# Editing a nanobody against ribosomal protein uS15

Target, small ribosomal subunit protein uS15 from Pseudomonadota: MSLSTEKKAAIVAEFGRDAKDTGSSEVQIALLTAQINHLQAHFAEHKKDHHGRRGLLRMVSRRRKLLDYLKRTDLALYQSTIARLGLRR

Starting nanobody: QVQLVESGGGLVQPGGSLRLSCAASGFAFEFLAINWVRQPPGKGLEWVSAINMNGSSTYYADSVEGRFTIIRDNDKKMVYLQMTSLKTEDTAVYYCARVKPVRGSPRGPIIVPEGQGTQVTVSS

Computed backbone of the complex, before any changes:
């Protein structure tokens, strides 16, 4: 189950430079975080969805890679992004 | 239009309790951490508490830990601050806020109030 078009647009507007900024690392991290949280709620209700669980693990791994990249390339933006999403650690 | 509307403040004696409310609209509330900050009389903003997007992690300033509890309800787009054992030092205007983008700032995350705040006065 994926995020609605309206929710994706709201995330892009919130985290991007403008409403069309879908490619930046911080926007991709925000989209992945929202999708991960959405799927985690789904698995609490539908414990037998093994295909979705594999997708969740791939999203978590991709988010980690983007976070590592952002931390290397723009520490201030990395700190802002994790604070805004509540991903402290 | 982004709105954060604080309420629930008032006059209370030391040792008393209050619950502050924050109603959010016009932004991606359910995908952001929300913070409480306060401005004591004649002073700058002081960070109080934060809660992550699904409520699984909460954070508190040392001065309020053990006395204040932050709670969110994403279905209602609300954040609350339950305050107990209030002290005169807790007197301030309280704001809920999201972390603003850091673009163009070398100093890291910036929390700027977007609402009018709610006054809490703790006086004997």
């Amino acid at each position: 189950m994926s995020l609605s078009t309206e929710k994706k647009a709201a995330i892009v507007a919130e985290f991007g430079r403008d409403a069309k900024d879908t490619g930046s690392s911080e926007v991709q991290i925000a989209l992945l975080t929202a999708q991960i949280n959405h799927l985690q709620a789904h698995f609490a209700e539908h414990k037998k969805d093994h295909h979705g669980r594999r997708g969740l693990l791939r999203m978590v791994s991709r988010r980690r890679k983007l976070l590592d990249y952002l931390k290397r390339t723009d520490l201030a933006l990395y700190q802002s992004t994790i604070a805004r999403l509540g991903l402290r650690r | 239009q982004v709105q954060l509307v604080e309420s629930g403040g008032g006059l209370v004696q030391p040792g008393g309790s209050l619950r502050l409310s924050c109603a959010a609209s016009g932004f991606a509330f359910e995908f952001l951490a929300i913070n409480w900050v306060r401005q004591p009389p004649g002073k700058g903003l002081e960070w109080v508490s934060a809660i992550n997007m699904n409520g699984s992690s909460t954070y508190y300033a040392d001065s309020v830990e053990g006395r204040f509890t932050i709670i969110r309800d994403n279905d209602k787009k609300m954040v609350y601050l339950q305050m107990t054992s209030l002290k005169t030092e807790d007197t301030a205007v309280y704001y809920c806020a999201r972390v603003k983008p850091v673009r163009g700032s070398p100093r890291g995350p910036i929390i700027v109030p977007e609402g009018q705040g709610t006054q809490v006065t703790v006086s004997s």

The site spans several target helices and the loop after them. Binder F31 rests against target K7, I11 and A34, and binder L32 against target E14, F15 and R84. Binder A33 forms a backbone hydrogen bond with target R84, which also meets V99 and P101 of the binder's CDR3 loop. Numbering is sequential along each chain.

All structures and outcomes here are a model's predictions, plausible but unmeasured. Each mutant is compared with the parent, the best design so far, and edits are always to the binder.

## Around target R84

If P101D is tested, it should come out level with the parent. Aspartate keeps proline's packing against target R84 and adds a salt bridge, whose benefit may be offset by the cost of shedding water. P101 stays.

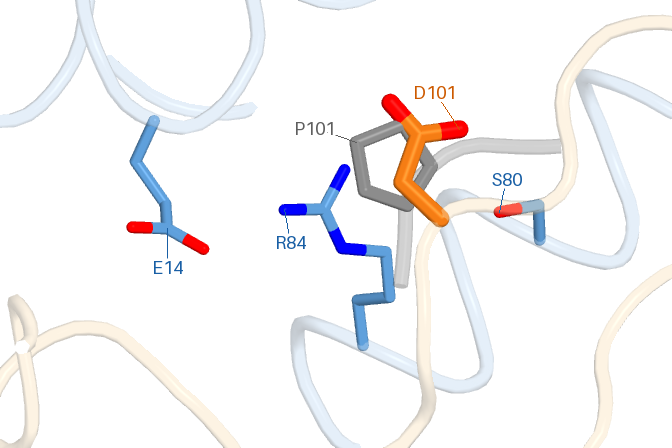
P101D, with the old side chain gray, the new one orange, and target E14, S80 and R84 blue. Dashes in these pictures mark polar contacts in a single prediction; the discussion ignores those that don't recur across predictions.

Once L32K is introduced, the predicted interaction weakens sharply. Leucine sits among target E14, F15 and R84, whereas the lysine mutant cannot be placed reliably. A charge is probably unwelcome against F15, especially a positive one beside R84.

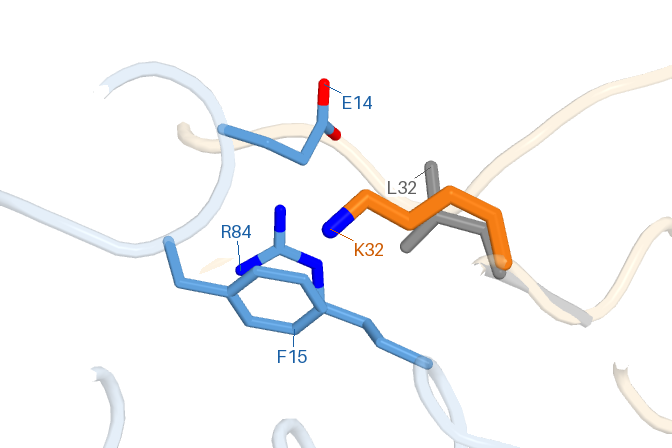
L32K laid onto the parent's pose, with target E14, F15 and R84.

## CDR3 along target A76 to S80

Computed against the parent, V102Y is positive for binding. Valine grazes target A76, L77 and S80, and tyrosine only A76 and S80. Elsewhere, binder N54 gains target N37, and binder R103 leaves target R17. Relief of that like-charge pairing may help, since the local contacts explain little. V102Y is carried forward.

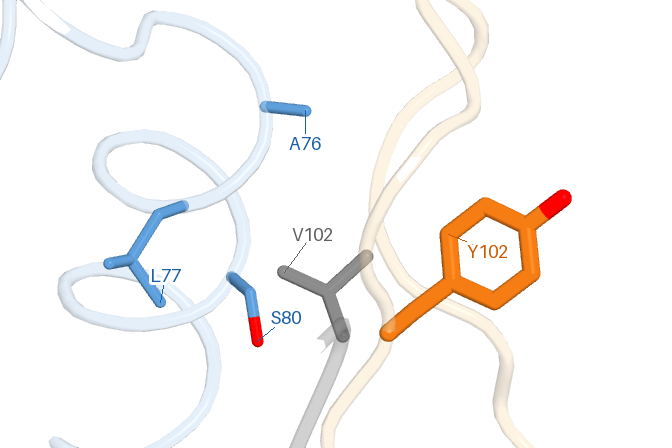
V102Y beside target A76, L77 and S80.

If P101V+G108N is tested, it should fall behind the parent. Position 101 gives up target R84 and only brushes S80, while position 108 loses its faint contact with target Q79. Binder P109 shifts from target Q79 and A83 to S80. A new salt bridge from binder R107 to target D74 apparently cannot compensate, and neither edit can be blamed alone.

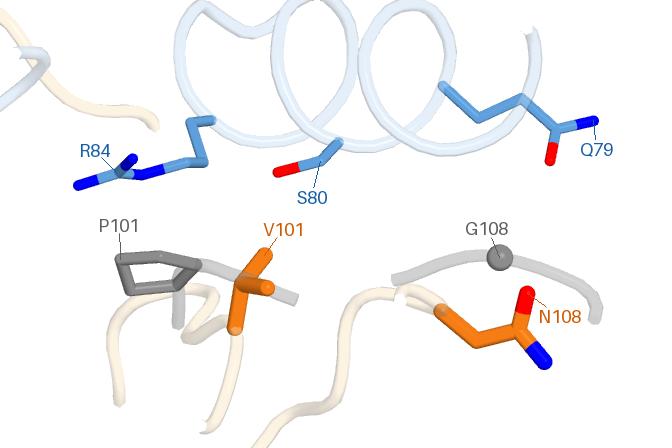
P101V+G108N with target Q79, S80 and R84.

## The rim of the site

With F27D introduced, the interaction is expected to weaken. Phenylalanine skims target E14, and aspartate skims A10. Binder E30 gains a salt bridge to target K7, but binder L32 loses target R84, so the ring may help shape the CDR1 loop.

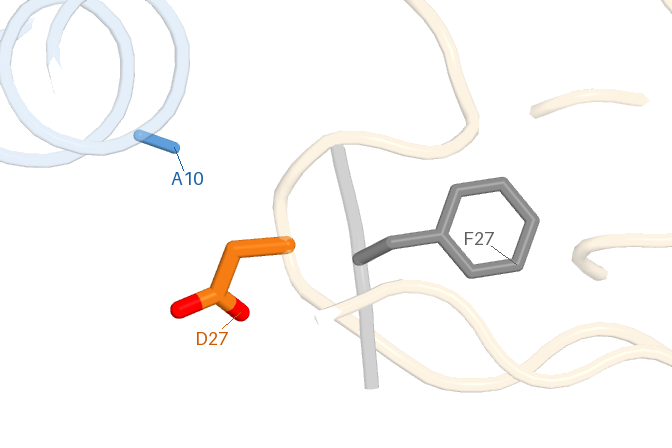
F27D near target A10, with the old binder laid onto the new pose.

The computed outcome of P106D is positive for binding. Proline has no stable contact and aspartate scarcely reaches target A76, so the contacts leave the gain unexplained. P106D joins the parent.

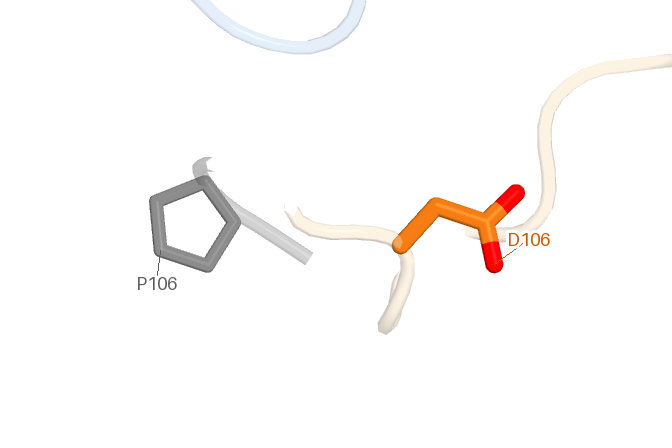
P106D, with the old binder laid onto the new pose.

## CDR2 and the target's C-terminal end

If M53P+Y59E is tested, it should come out ahead of the parent. Position 53 moves from target T33, A34 and N37 to L85. Position 59 trades packing and hydrogen bonds with target G86 and R88 for a salt bridge to R88, a natural partner for glutamate. Binder A28 gains a backbone hydrogen bond to target E14 and binder E30 pairs with target K7, while binder V99 loses its hydrogen bond to target R84. Both edits are kept, with their separate contributions unknown.

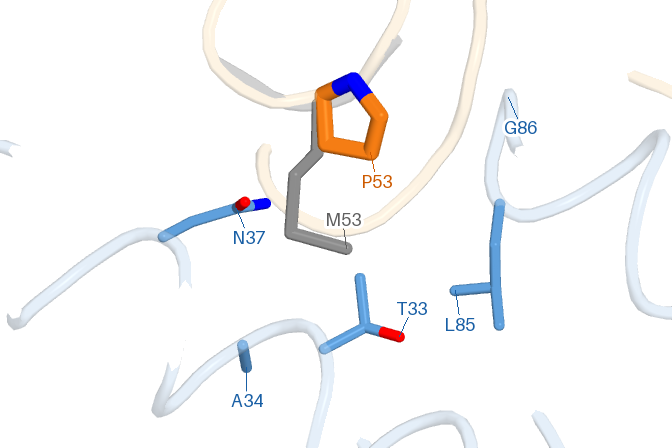
M53P with target T33, A34, N37, L85 and G86.

## Across the helical face

Once A28H+F31Y is introduced, the modelled interaction weakens. Histidine keeps target E14 and adds A10, while tyrosine holds target I11 and A34 but loses K7. Binder E30 also parts from target K7, and binder L32 from target E14. The extra bulk may unsettle CDR1.

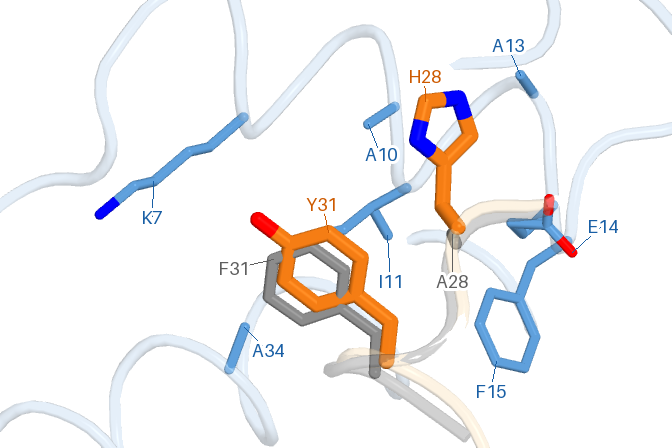
A28H+F31Y with target K7, A10, I11, E14 and A34.

Computed against the parent, A28H+V99E is strongly negative for binding. The parent's A28 contacts target E14, and its V99 contacts target A83 and R84. The mutant has no dependable bound structure, so contacts cannot show which edit is responsible.

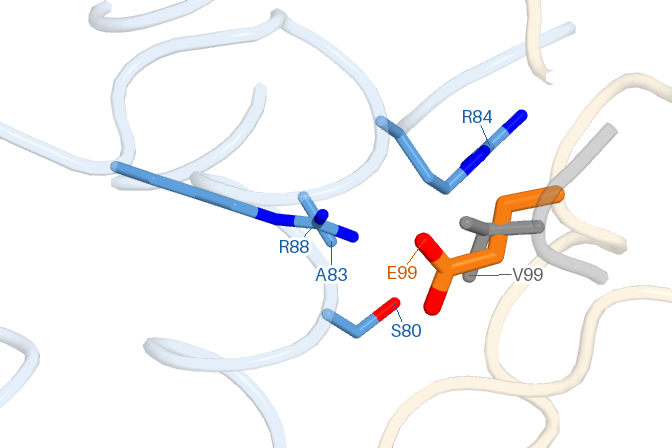
V99E with target S80, A83, R84 and R88.

If P101V is tested alone, it should trail the parent. Valine keeps target R84 and adds S80, but neighbouring binder Y102 loses the packing it now has on target A76 and L77. Since aspartate was tolerated here earlier, the trouble may be valine's branched shape more than the loss of proline.

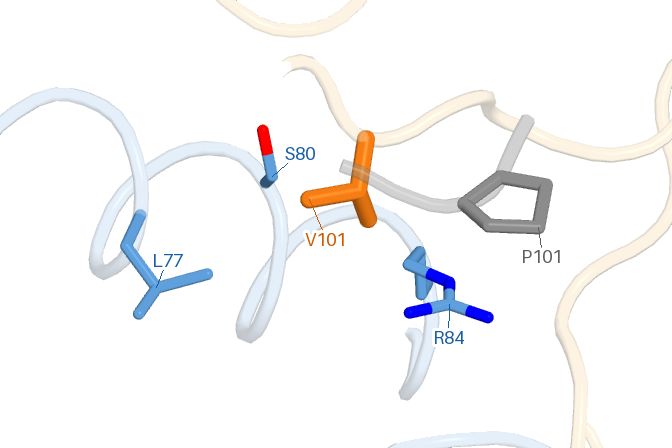
P101V with target L77, S80 and R84.

## Around target A34 and N37

With F31M+P53N in place, the predicted interaction weakens greatly. Methionine keeps target I11 and A34 but exchanges K7 for A30 and T33. Asparagine replaces proline's packing on target L85 with glancing contacts to T33, N37 and L85. Binder A28 and E30 lose their polar links to target E14 and K7, suggesting a looser fit for both loops.

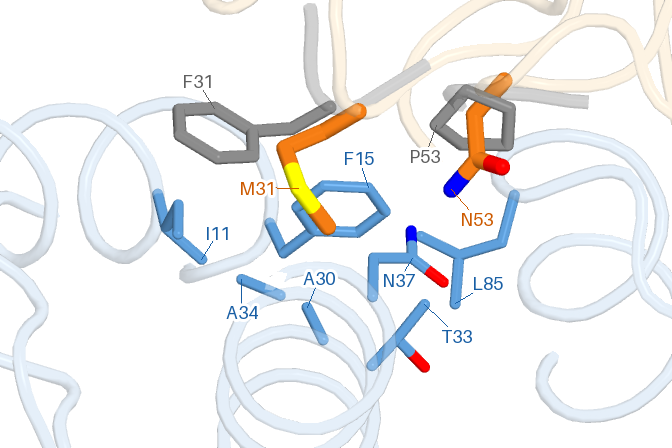
F31M+P53N with target I11, A30, T33, A34, N37 and L85.

The computed outcome of F31Y+P53Q is negative for binding. Tyrosine keeps phenylalanine's partners, glutamine hydrogen-bonds to target N37 and the L85 backbone, and binder V99 regains its hydrogen bond to target R84. However, binder E30 loses target K7 and binder N54 loses target N37. The added hydrogen bonds may not repay what they displace.

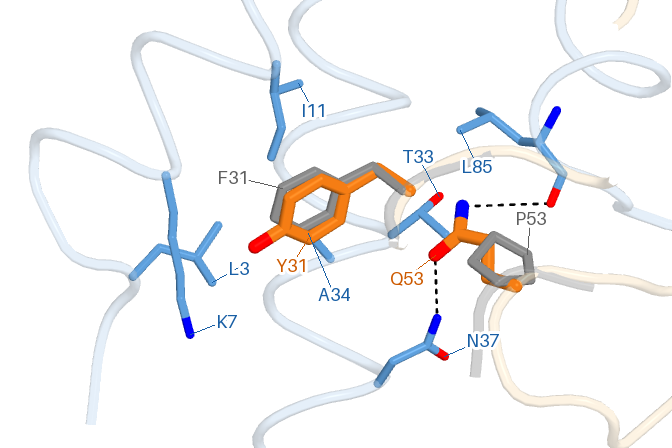
F31Y+P53Q with target K7, I11, A34, N37 and L85.

## The target's last helix and tail

If E59W+Y102Q is tested, it should roughly match the parent. Tryptophan exchanges the salt bridge to target R88 for packing on G86. Glutamine keeps target A76 and S80, and its backbone hydrogen-bonds to L77 and S80. Binder R103 also gains a salt bridge to target E26. Gains and losses may cancel, and the parent is unchanged.

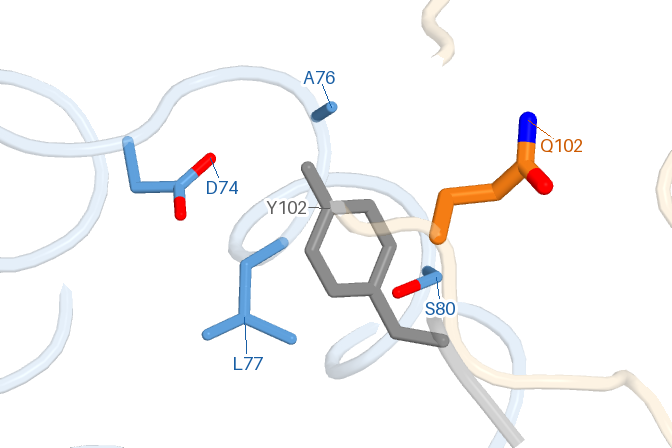
Y102Q with target D74, A76, L77 and S80.

Once Y102I is introduced, the interaction is predicted to weaken. Tyrosine covers target A76, L77 and S80, but isoleucine reaches only S80. Like the original valine, it may be too short and branched for this surface.

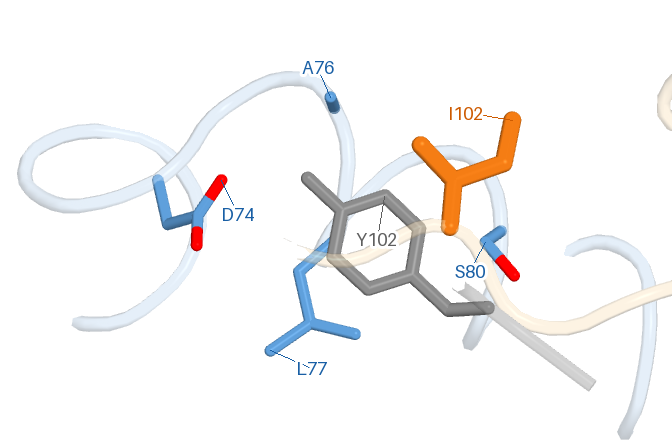
Y102I with target D74, A76, L77 and S80.

Computed against the parent, V99R is strongly negative for binding. Arginine retains target A83 and R84 and adds a backbone hydrogen bond to R84, but brings a long, positive side chain beside another. Binder A28 loses its hydrogen bond to target E14, and binder N54 and P109 lose target N37 and Q79, hinting that the whole binder shifts.

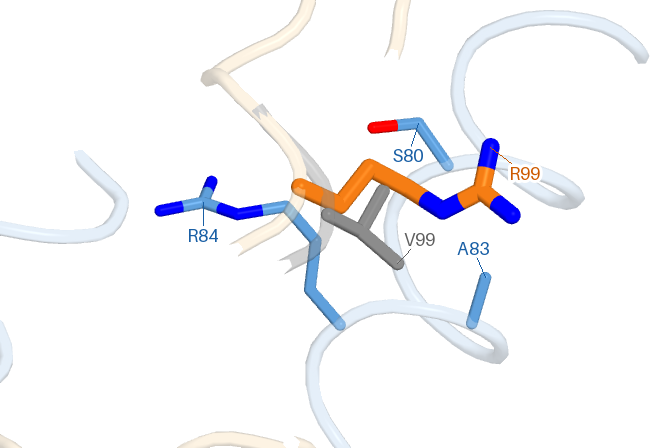
V99R with target S80, A83 and R84.

If V99E is tested alone, it should land far behind the parent. Glutamate contacts target R84 without forming a salt bridge, and both it and binder P109 lose target A83. With either charge disfavored, size and nonpolar character probably matter most here.

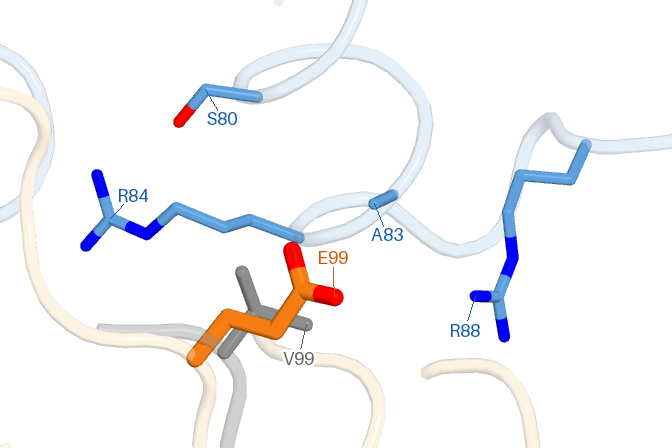
V99E with target S80, A83, R84 and R88.

Once V99I is introduced, the modelled interaction weakens. Isoleucine keeps target A83 and R84 and gains the backbone hydrogen bond, yet binder A28 again loses its bond to target E14. Even one extra carbon may change how the binder sits.

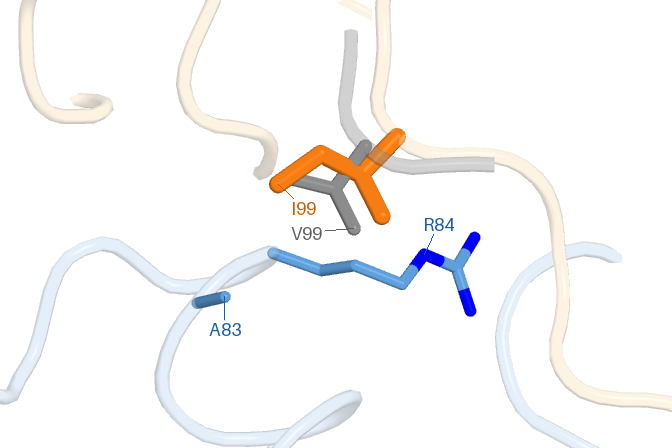
V99I with target A83 and R84.

## The target's first helix

The computed outcome of F31D is strongly negative for binding. Aspartate forms a salt bridge with target K7 and still touches I11, but loses the ring's packing on K7 and A34. An ion pair seems a poor substitute for covering this largely nonpolar patch.

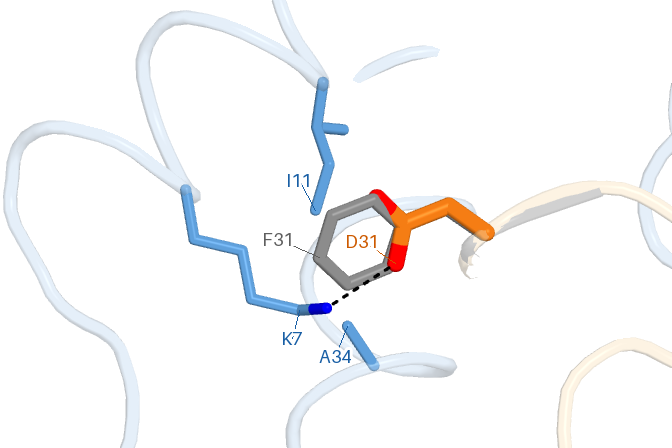
F31D with target K7, I11 and A34.

## The whole interface

The best design carries M53P+Y59E+V102Y+P106D. It is predicted to bind far better than the starting nanobody, with moderate confidence in the modelled interface.

Final sequence: QVQLVESGGGLVQPGGSLRLSCAASGFAFEFLAINWVRQPPGKGLEWVSAINPNGSSTEYADSVEGRFTIIRDNDKKMVYLQMTSLKTEDTAVYYCARVKPYRGSDRGPIIVPEGQGTQVTVSS

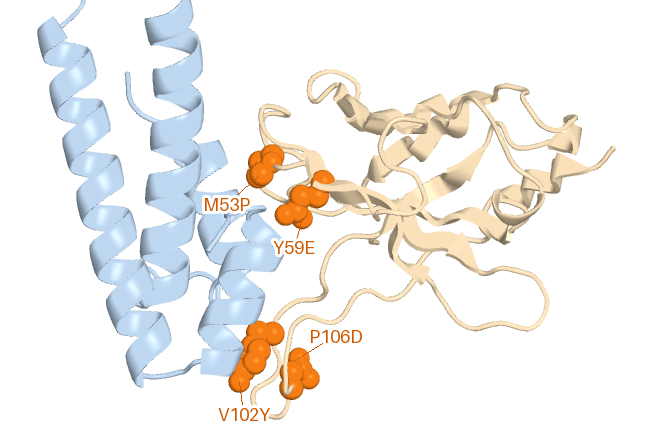
The final complex, with the target pale blue, the binder pale orange and the side chains changed from the start as orange spheres.

The predictions favor a nonpolar core on the binder: phenylalanine at 31 against target K7, I11 and A34, leucine at 32 against target E14, F15 and R84, and compact valine at 99 against target A83 and R84. Around it, they favor keeping F27, proline or aspartate at 101, and tyrosine over valine or isoleucine at 102. Binder P53 and E59 are favored as a pair, facing target L85 and R88, and D106 helps for no evident reason.

They disfavor charges at binder positions 31, 32 and 99, even with an opposite charge nearby, as well as extra bulk at 99 and valine at 101. On this target, preserving the core's fit is expected to matter more than adding a salt bridge or hydrogen bond.